Side-chain substitutions in a minibinder against ribonuclease VapC

The target is the bacterial ribonuclease VapC, with this sequence: MYLLDTDILSNIAKRTPSTALVAKLASVPQEAQFTSSITLGEMIYGAYKLQTHTTLLLDRLEKALLPNLPVLPFDGDAARRYGEMRAELERQGTPLGEADLRIGAIALSRGLTVVTGNIRHFQRIPGLPVENWLEA

The starting design is a minibinder of 72 residues: GPRKRAAIREASELLAQLAMYQRYPEVRPYFEAIAAVDAGKITLSLEALREIVRDLREFRASLPEEVFQDGF

All structures and effects on binding described here are computed, so they are plausible estimates and not measurements.

The binder lays a loop, Met20 to Tyr24, across a largely nonpolar target surface that includes Ile12, Leu25, Ala64 and Leu65. From the binder's second helix, Arg28, Phe31 and Ala35 face the target's stretch from Val22 to Gln30. The binder's tail, ending in Phe72, reaches target residues such as Arg15, Leu56 and Leu57. Each round makes a substitution in the template, meaning the best design so far, which at first is the starting design.

1. With asparagine in place of Tyr21, the design is predicted to underperform the template by a wide margin. The tyrosine, in the binder's loop, rests against the target's Ala64, whereas the variant cannot be placed on the target reliably. A small polar amide is probably a poor replacement for a broad ring lying over a methyl group. Tyr21 stays.

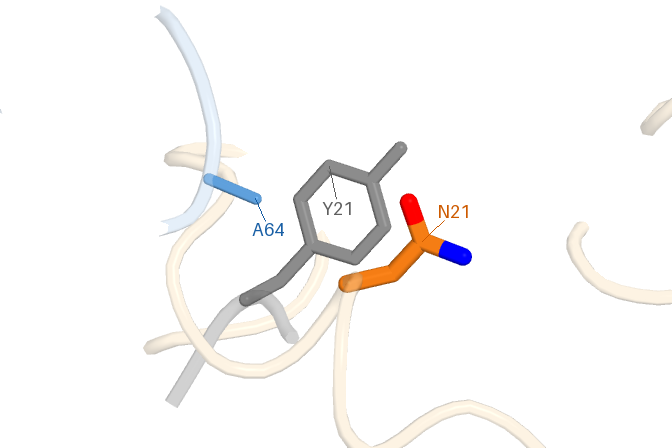
Asparagine in place of Tyr21 near Ala64, with the old side chain gray, the new one orange and the target blue. Only one of the repeated predictions is pictured each time, with dashes for its possible hydrogen bonds; a bond that most other predictions lack is treated as absent in the text.

2. Predicted binding with proline in place of Arg28 is far weaker than for the template. From the second helix, the arginine hydrogen-bonds to the backbone of the target's Leu25, Ala26 and Val28 and lies against Ala26 and Gln30. The variant yields no trustworthy bound structure. Proline cannot donate those bonds and may also distort the helix, and this round cannot separate the two effects.

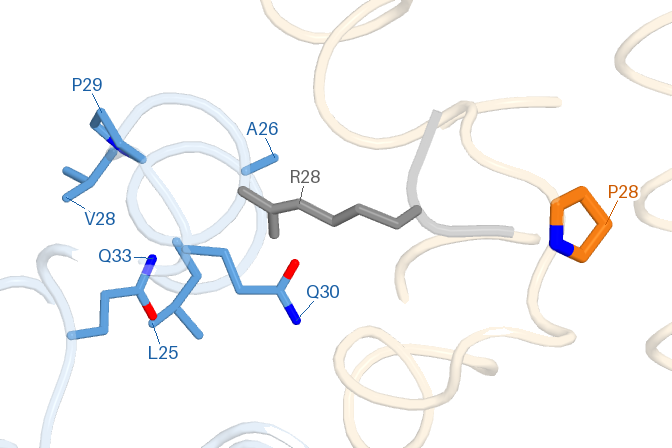
Proline in place of Arg28, overlaid on the template's pose, with target residues Leu25, Ala26, Val28 and Gln30.

3. With glycine in place of Met20, computed affinity is greatly reduced. This loop methionine nestles among the target's Ile12, Ala13, Arg60 and Leu65, and without it the binder's position is uncertain. Glycine presumably leaves that nonpolar patch uncovered and makes the loop more flexible as well. The template is unchanged.

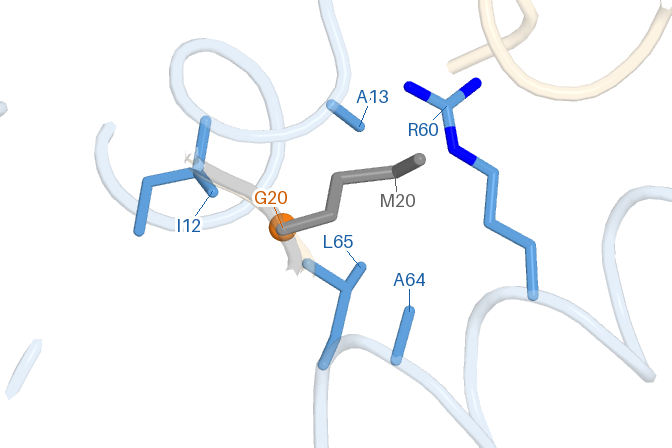
Glycine in place of Met20, with the target's Ile12, Ala13, Arg60 and Leu65.

4. The variant with tryptophan in place of Arg23 is predicted to bind far better than the template. In the loop, arginine touches the target's Gln30, Gln33, Asn68 and Leu69, with hydrogen bonds to Gln33 and Asn68. Tryptophan gives up the bonds to Asn68, keeps one to Gln33, bonds through its backbone to Gln30, and reaches Ile12, Leu25 and Leu65. The binder's Phe72 meanwhile loses touch with Leu65. An indole seems to suit this site because it covers nonpolar surface while still donating a hydrogen bond. Trp23 enters the template.

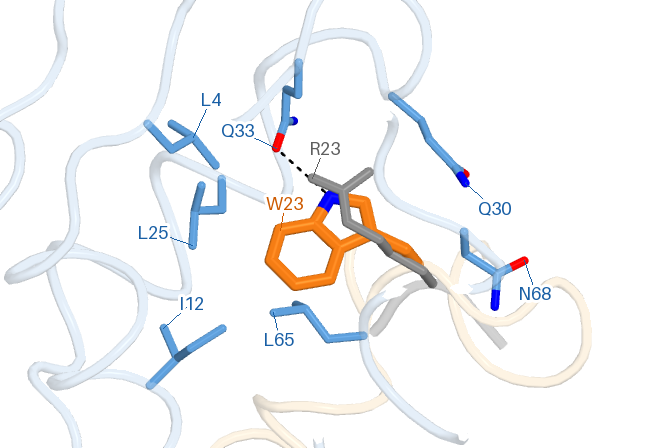
Tryptophan in place of Arg23, among the target's Ile12, Leu25, Gln30, Gln33, Leu65 and Asn68.

5. With glutamate in place of Ala16, the modelled association is about as strong as in the template. Alanine, on the binder's first helix, touches the target's Pro17, while glutamate instead meets Thr19 and hydrogen-bonds to it. The new bond may only repay the lost contact and the cost of drawing a charge partly out of water. Ala16 is retained.

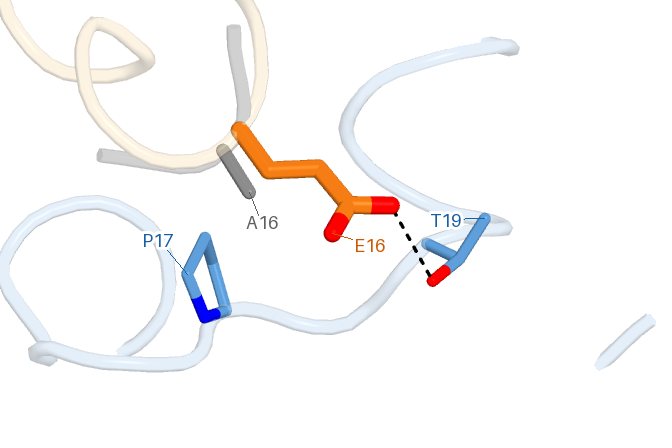
Glutamate in place of Ala16, beside the target's Pro17 and Thr19.

6. Tryptophan in place of Phe31 ranks far below the template in predicted binding. The phenylalanine, on the second helix, sits against the target's Val22, and no dependable arrangement emerges for the variant. A likely reading is that the space fits a single ring and cannot take the larger indole, so Phe31 remains.

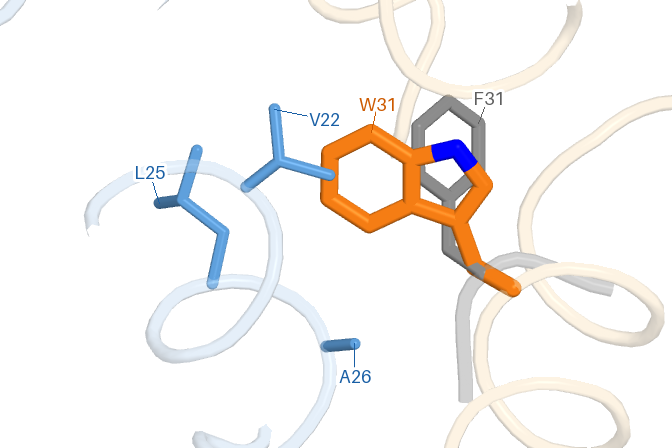
Tryptophan in place of Phe31, with the target's Val22, Leu25 and Ala26.

7. Modelled binding strength with leucine in place of Tyr24 is higher than for the template. The loop tyrosine hydrogen-bonds to the backbone of the target's Lys63 and leans on Ala64, and leucine keeps only the Ala64 contact. The contacts alone do not explain the gain, although a compact aliphatic group may settle more easily here. Leu24 is carried forward.

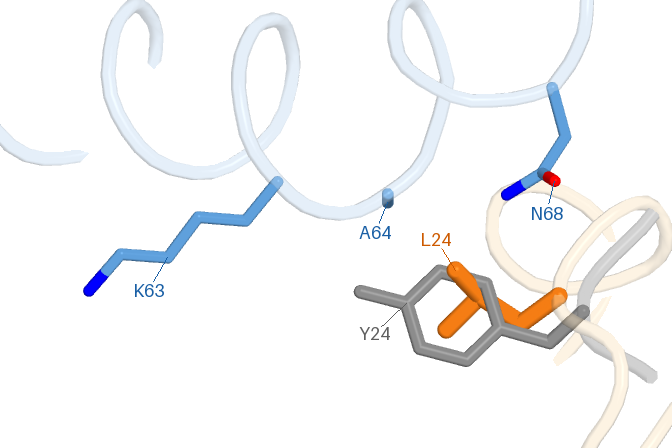
Leucine in place of Tyr24, near the target's Lys63, Ala64 and Asn68.

8. With methionine in place of Gln69, expected affinity is essentially unchanged. In the current template this tail glutamine only grazes the target's Arg15, while methionine lies against His53. A contact made from a presumably mobile tail may be worth little, and the substitution is not kept.

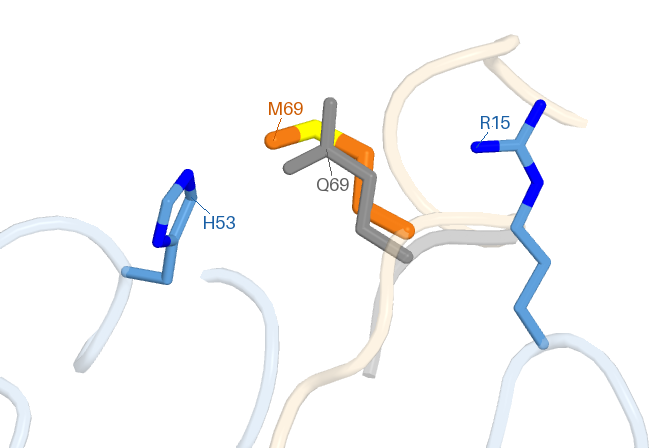
Methionine in place of Gln69, with the target's Arg15 and His53.

9. Predicted binding with tryptophan in place of Phe68 parallels that of the template. The phenylalanine, also in the tail, just brushes the target's Arg15, and tryptophan finds no lasting partner. Extra aromatic surface apparently adds nothing when it has nothing to cover. Phe68 stays.

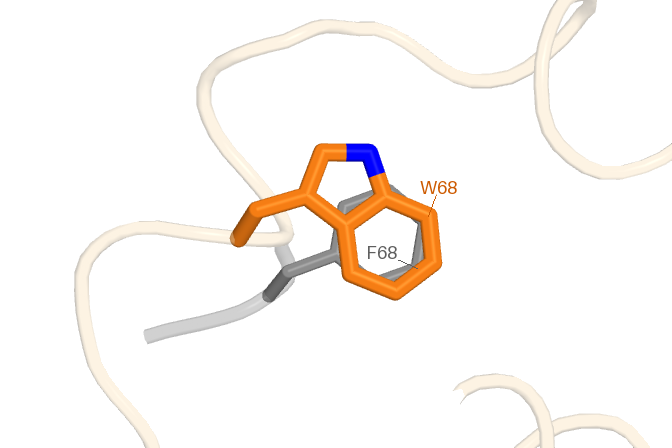
Tryptophan in place of Phe68, with no target residue near enough to draw.

10. With lysine in place of Arg28, the computed hold on the target is much weaker than in the template. Lysine still touches the target's Gln30 but makes none of the bonds to the backbone of Leu25, Ala26 and Val28. The binder's Trp23 also loses its Leu25 contact and its bonds to Gln30 and Gln33, while its Phe72 picks up the target's Leu61. Positive charge alone seems insufficient. Arginine's flat guanidinium group can engage several carbonyls at once, which may also steady the neighbouring loop. Arg28 is retained.

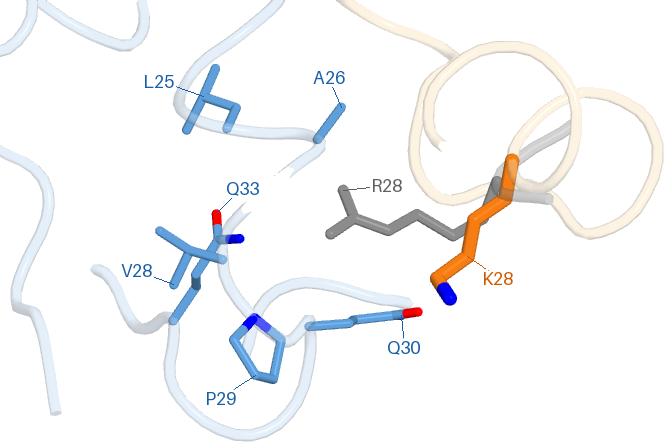
Lysine in place of Arg28, with the target's Leu25, Ala26, Val28, Gln30 and Gln33.

11. Methionine in place of Ala35 is predicted to underperform the template. Alanine, on the second helix, meets the target's Ala26. Methionine adds Ala23, and the binder's Phe72 gains the target's Leu61. These added contacts do not account for the decline, though a long side chain may be awkward where two helices approach closely. The template keeps Ala35.

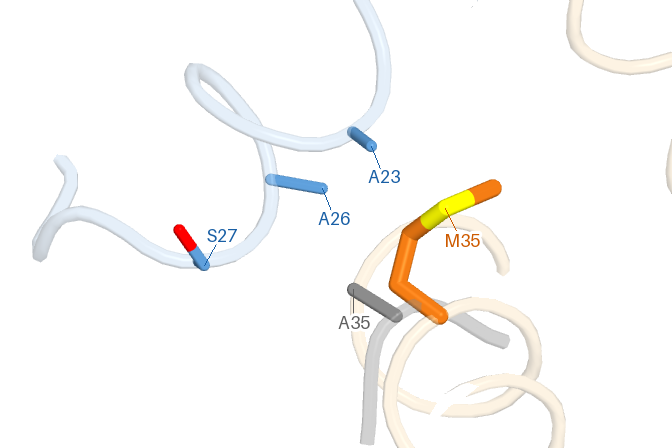
Methionine in place of Ala35, opposite the target's Ala23, Ala26 and Ser27.

12. Computed binding with phenylalanine in place of Met20 is stronger than for the template. Here methionine touches the target's Ala13, Arg60 and Leu61. The ring keeps the first two and adds Ile12, Met43, Ala64 and Leu65, while the binder's Trp23 trades the target's Leu25 for Leu9. Together with the glycine result, this suggests a hydrophobic hollow that rewards fuller occupation. Phe20 joins the template.

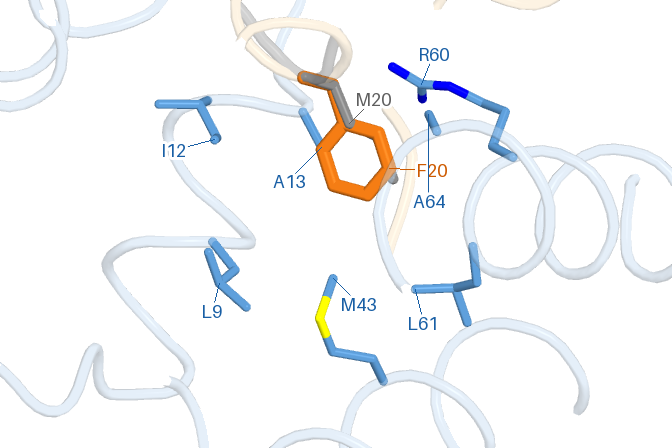
Phenylalanine in place of Met20, among the target's Ile12, Ala13, Met43, Arg60, Leu61 and Ala64.

13. With glutamate in place of Ala48, predicted affinity stays about the same. Neither side chain makes a persistent contact with the target from this position on the third helix, so the added charge probably just faces solvent. The substitution is not carried forward.

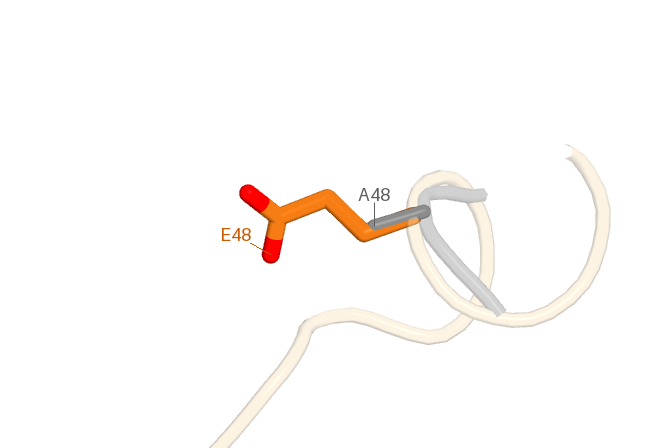
Glutamate in place of Ala48, with no target residue within drawing range.

14. The variant with histidine in place of Tyr30 is expected to bind on a par with the template. Although the position lies between Arg28 and Phe31 on the binder's second helix, neither ring engages the target consistently. Neighbours in a helix point in different directions, which likely explains the tolerance. Tyr30 remains.

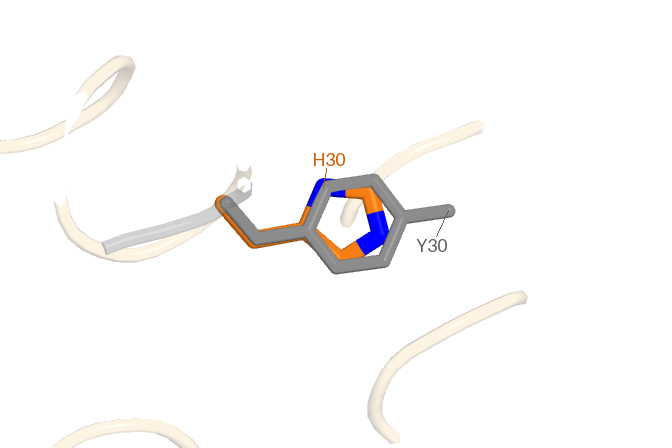
Histidine in place of Tyr30, with no target residue close enough to show.

15. With threonine in place of Gln69, the modelled interaction is about as strong as in the template. The glutamine now hydrogen-bonds to the target's His53, whereas threonine bonds through its backbone to Arg15. As with methionine, this tail position seems to exchange one peripheral contact for another at little cost. Gln69 stays.

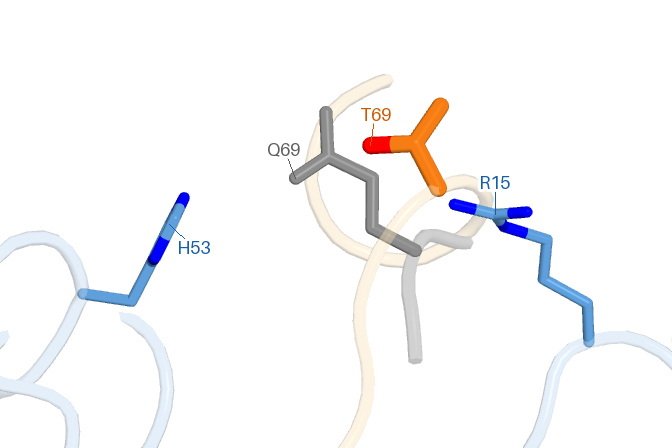
Threonine in place of Gln69, near the target's Arg15 and His53.

16. Arginine in place of Trp23, which restores the starting residue, falls behind the template in predicted binding. Arginine hydrogen-bonds with the target's Gln30, Gln33 and Asn68 but gives up tryptophan's contacts with Leu4, Leu9, Ile12 and Leu65. The binder's Phe20 also loses the target's Met43. This agrees with round 4 and suggests that extra polar bonds cannot replace nonpolar burial here. Trp23 is kept.

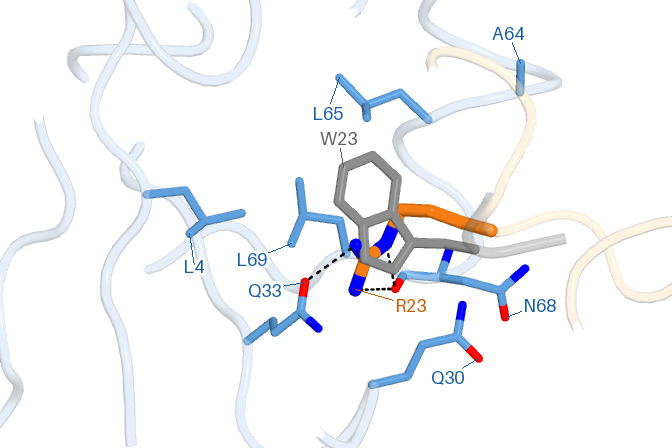
Arginine in place of Trp23, with the target's Leu4, Gln30, Gln33, Leu65, Asn68 and Leu69.

17. Predicted binding strength with methionine in place of Ala16 exceeds that of the template. Methionine keeps alanine's contact with the target's Pro17 and extends to Thr19 and Val22. In the binder's tail, Pro64 gains the target's Leu56, and Glu66 and Phe72 gain its His53. The binder's Phe20, Val67 and Asp70 lose links to the target's Ala64, Arg60 and Arg15 backbone, respectively. Since glutamate also reaches Thr19 without benefit, nonpolar reach is the likelier cause, though the shifts elsewhere may contribute. Met16 enters the template.

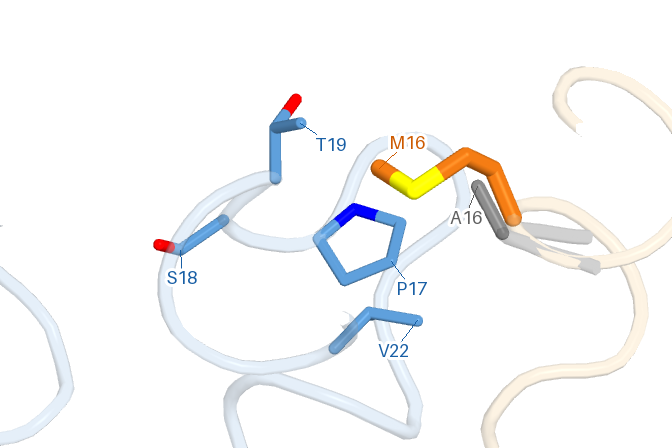
Methionine in place of Ala16, along the target's Pro17, Ser18, Thr19 and Val22.

18. With phenylalanine in place of Gln22, the modelled attachment is far weaker than in the template. The loop glutamine rests on the target's Leu25, and the ring touches both Leu25 and Ala26. The binder's Phe20 regains the target's Ala64, but its Arg28 loses the hydrogen bond to the Leu25 backbone. The ring may crowd the site that the arginine needs, so Gln22 stays.

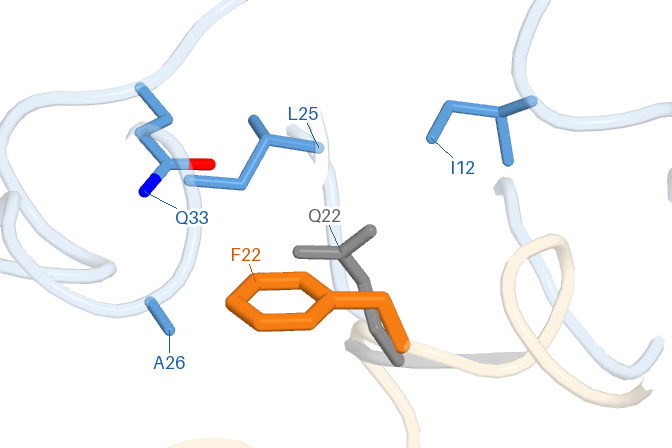
Phenylalanine in place of Gln22, with the target's Ile12, Leu25, Ala26 and Gln33.

The best design overall is the template from round 17, which differs from the start by Met16, Phe20, Trp23 and Leu24. It is predicted to bind far better than the starting design, and its interface is modelled with confidence.

Its sequence is: GPRKRAAIREASELLMQLAFYQWLPEVRPYFEAIAAVDAGKITLSLEALREIVRDLREFRASLPEEVFQDGF

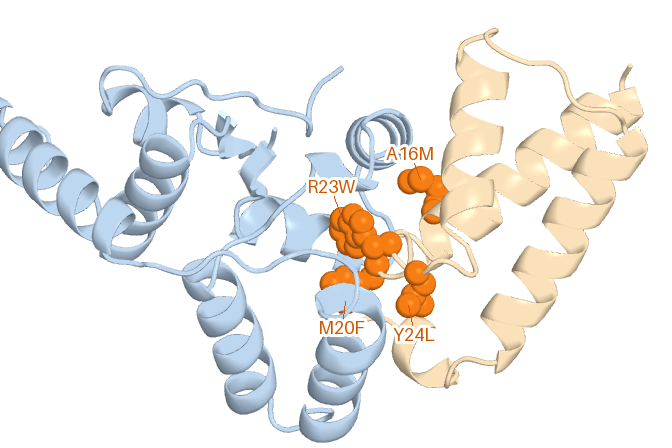
The whole final complex, with the target pale blue, the binder pale orange and the side chains that differ from the start as orange spheres.

Against this target, the predictions favor a binder loop with large hydrophobic side chains at positions 20 and 23. Phenylalanine at 20 covers the target's Ile12, Ala13, Met43 and Leu65, while tryptophan at 23 lies in a leucine-rich patch and hydrogen-bonds to its Gln30 and Gln33. Beside them, the binder does best with tyrosine at 21 and leucine at 24 over the target's Ala64, and with a long nonpolar methionine at 16 reaching toward the target's Val22. On the second helix, the predictions favor arginine at 28 to bond with the target's backbone, phenylalanine at 31 and a small residue at 35.

The substitutions tried at binder positions 30, 48, 68 and 69 make little predicted difference. The changes to avoid are those that strip nonpolar surface from 20, 21 or 23, those that add bulk at 22, 31 or 35, and those that replace Arg28, even with a side chain of the same charge.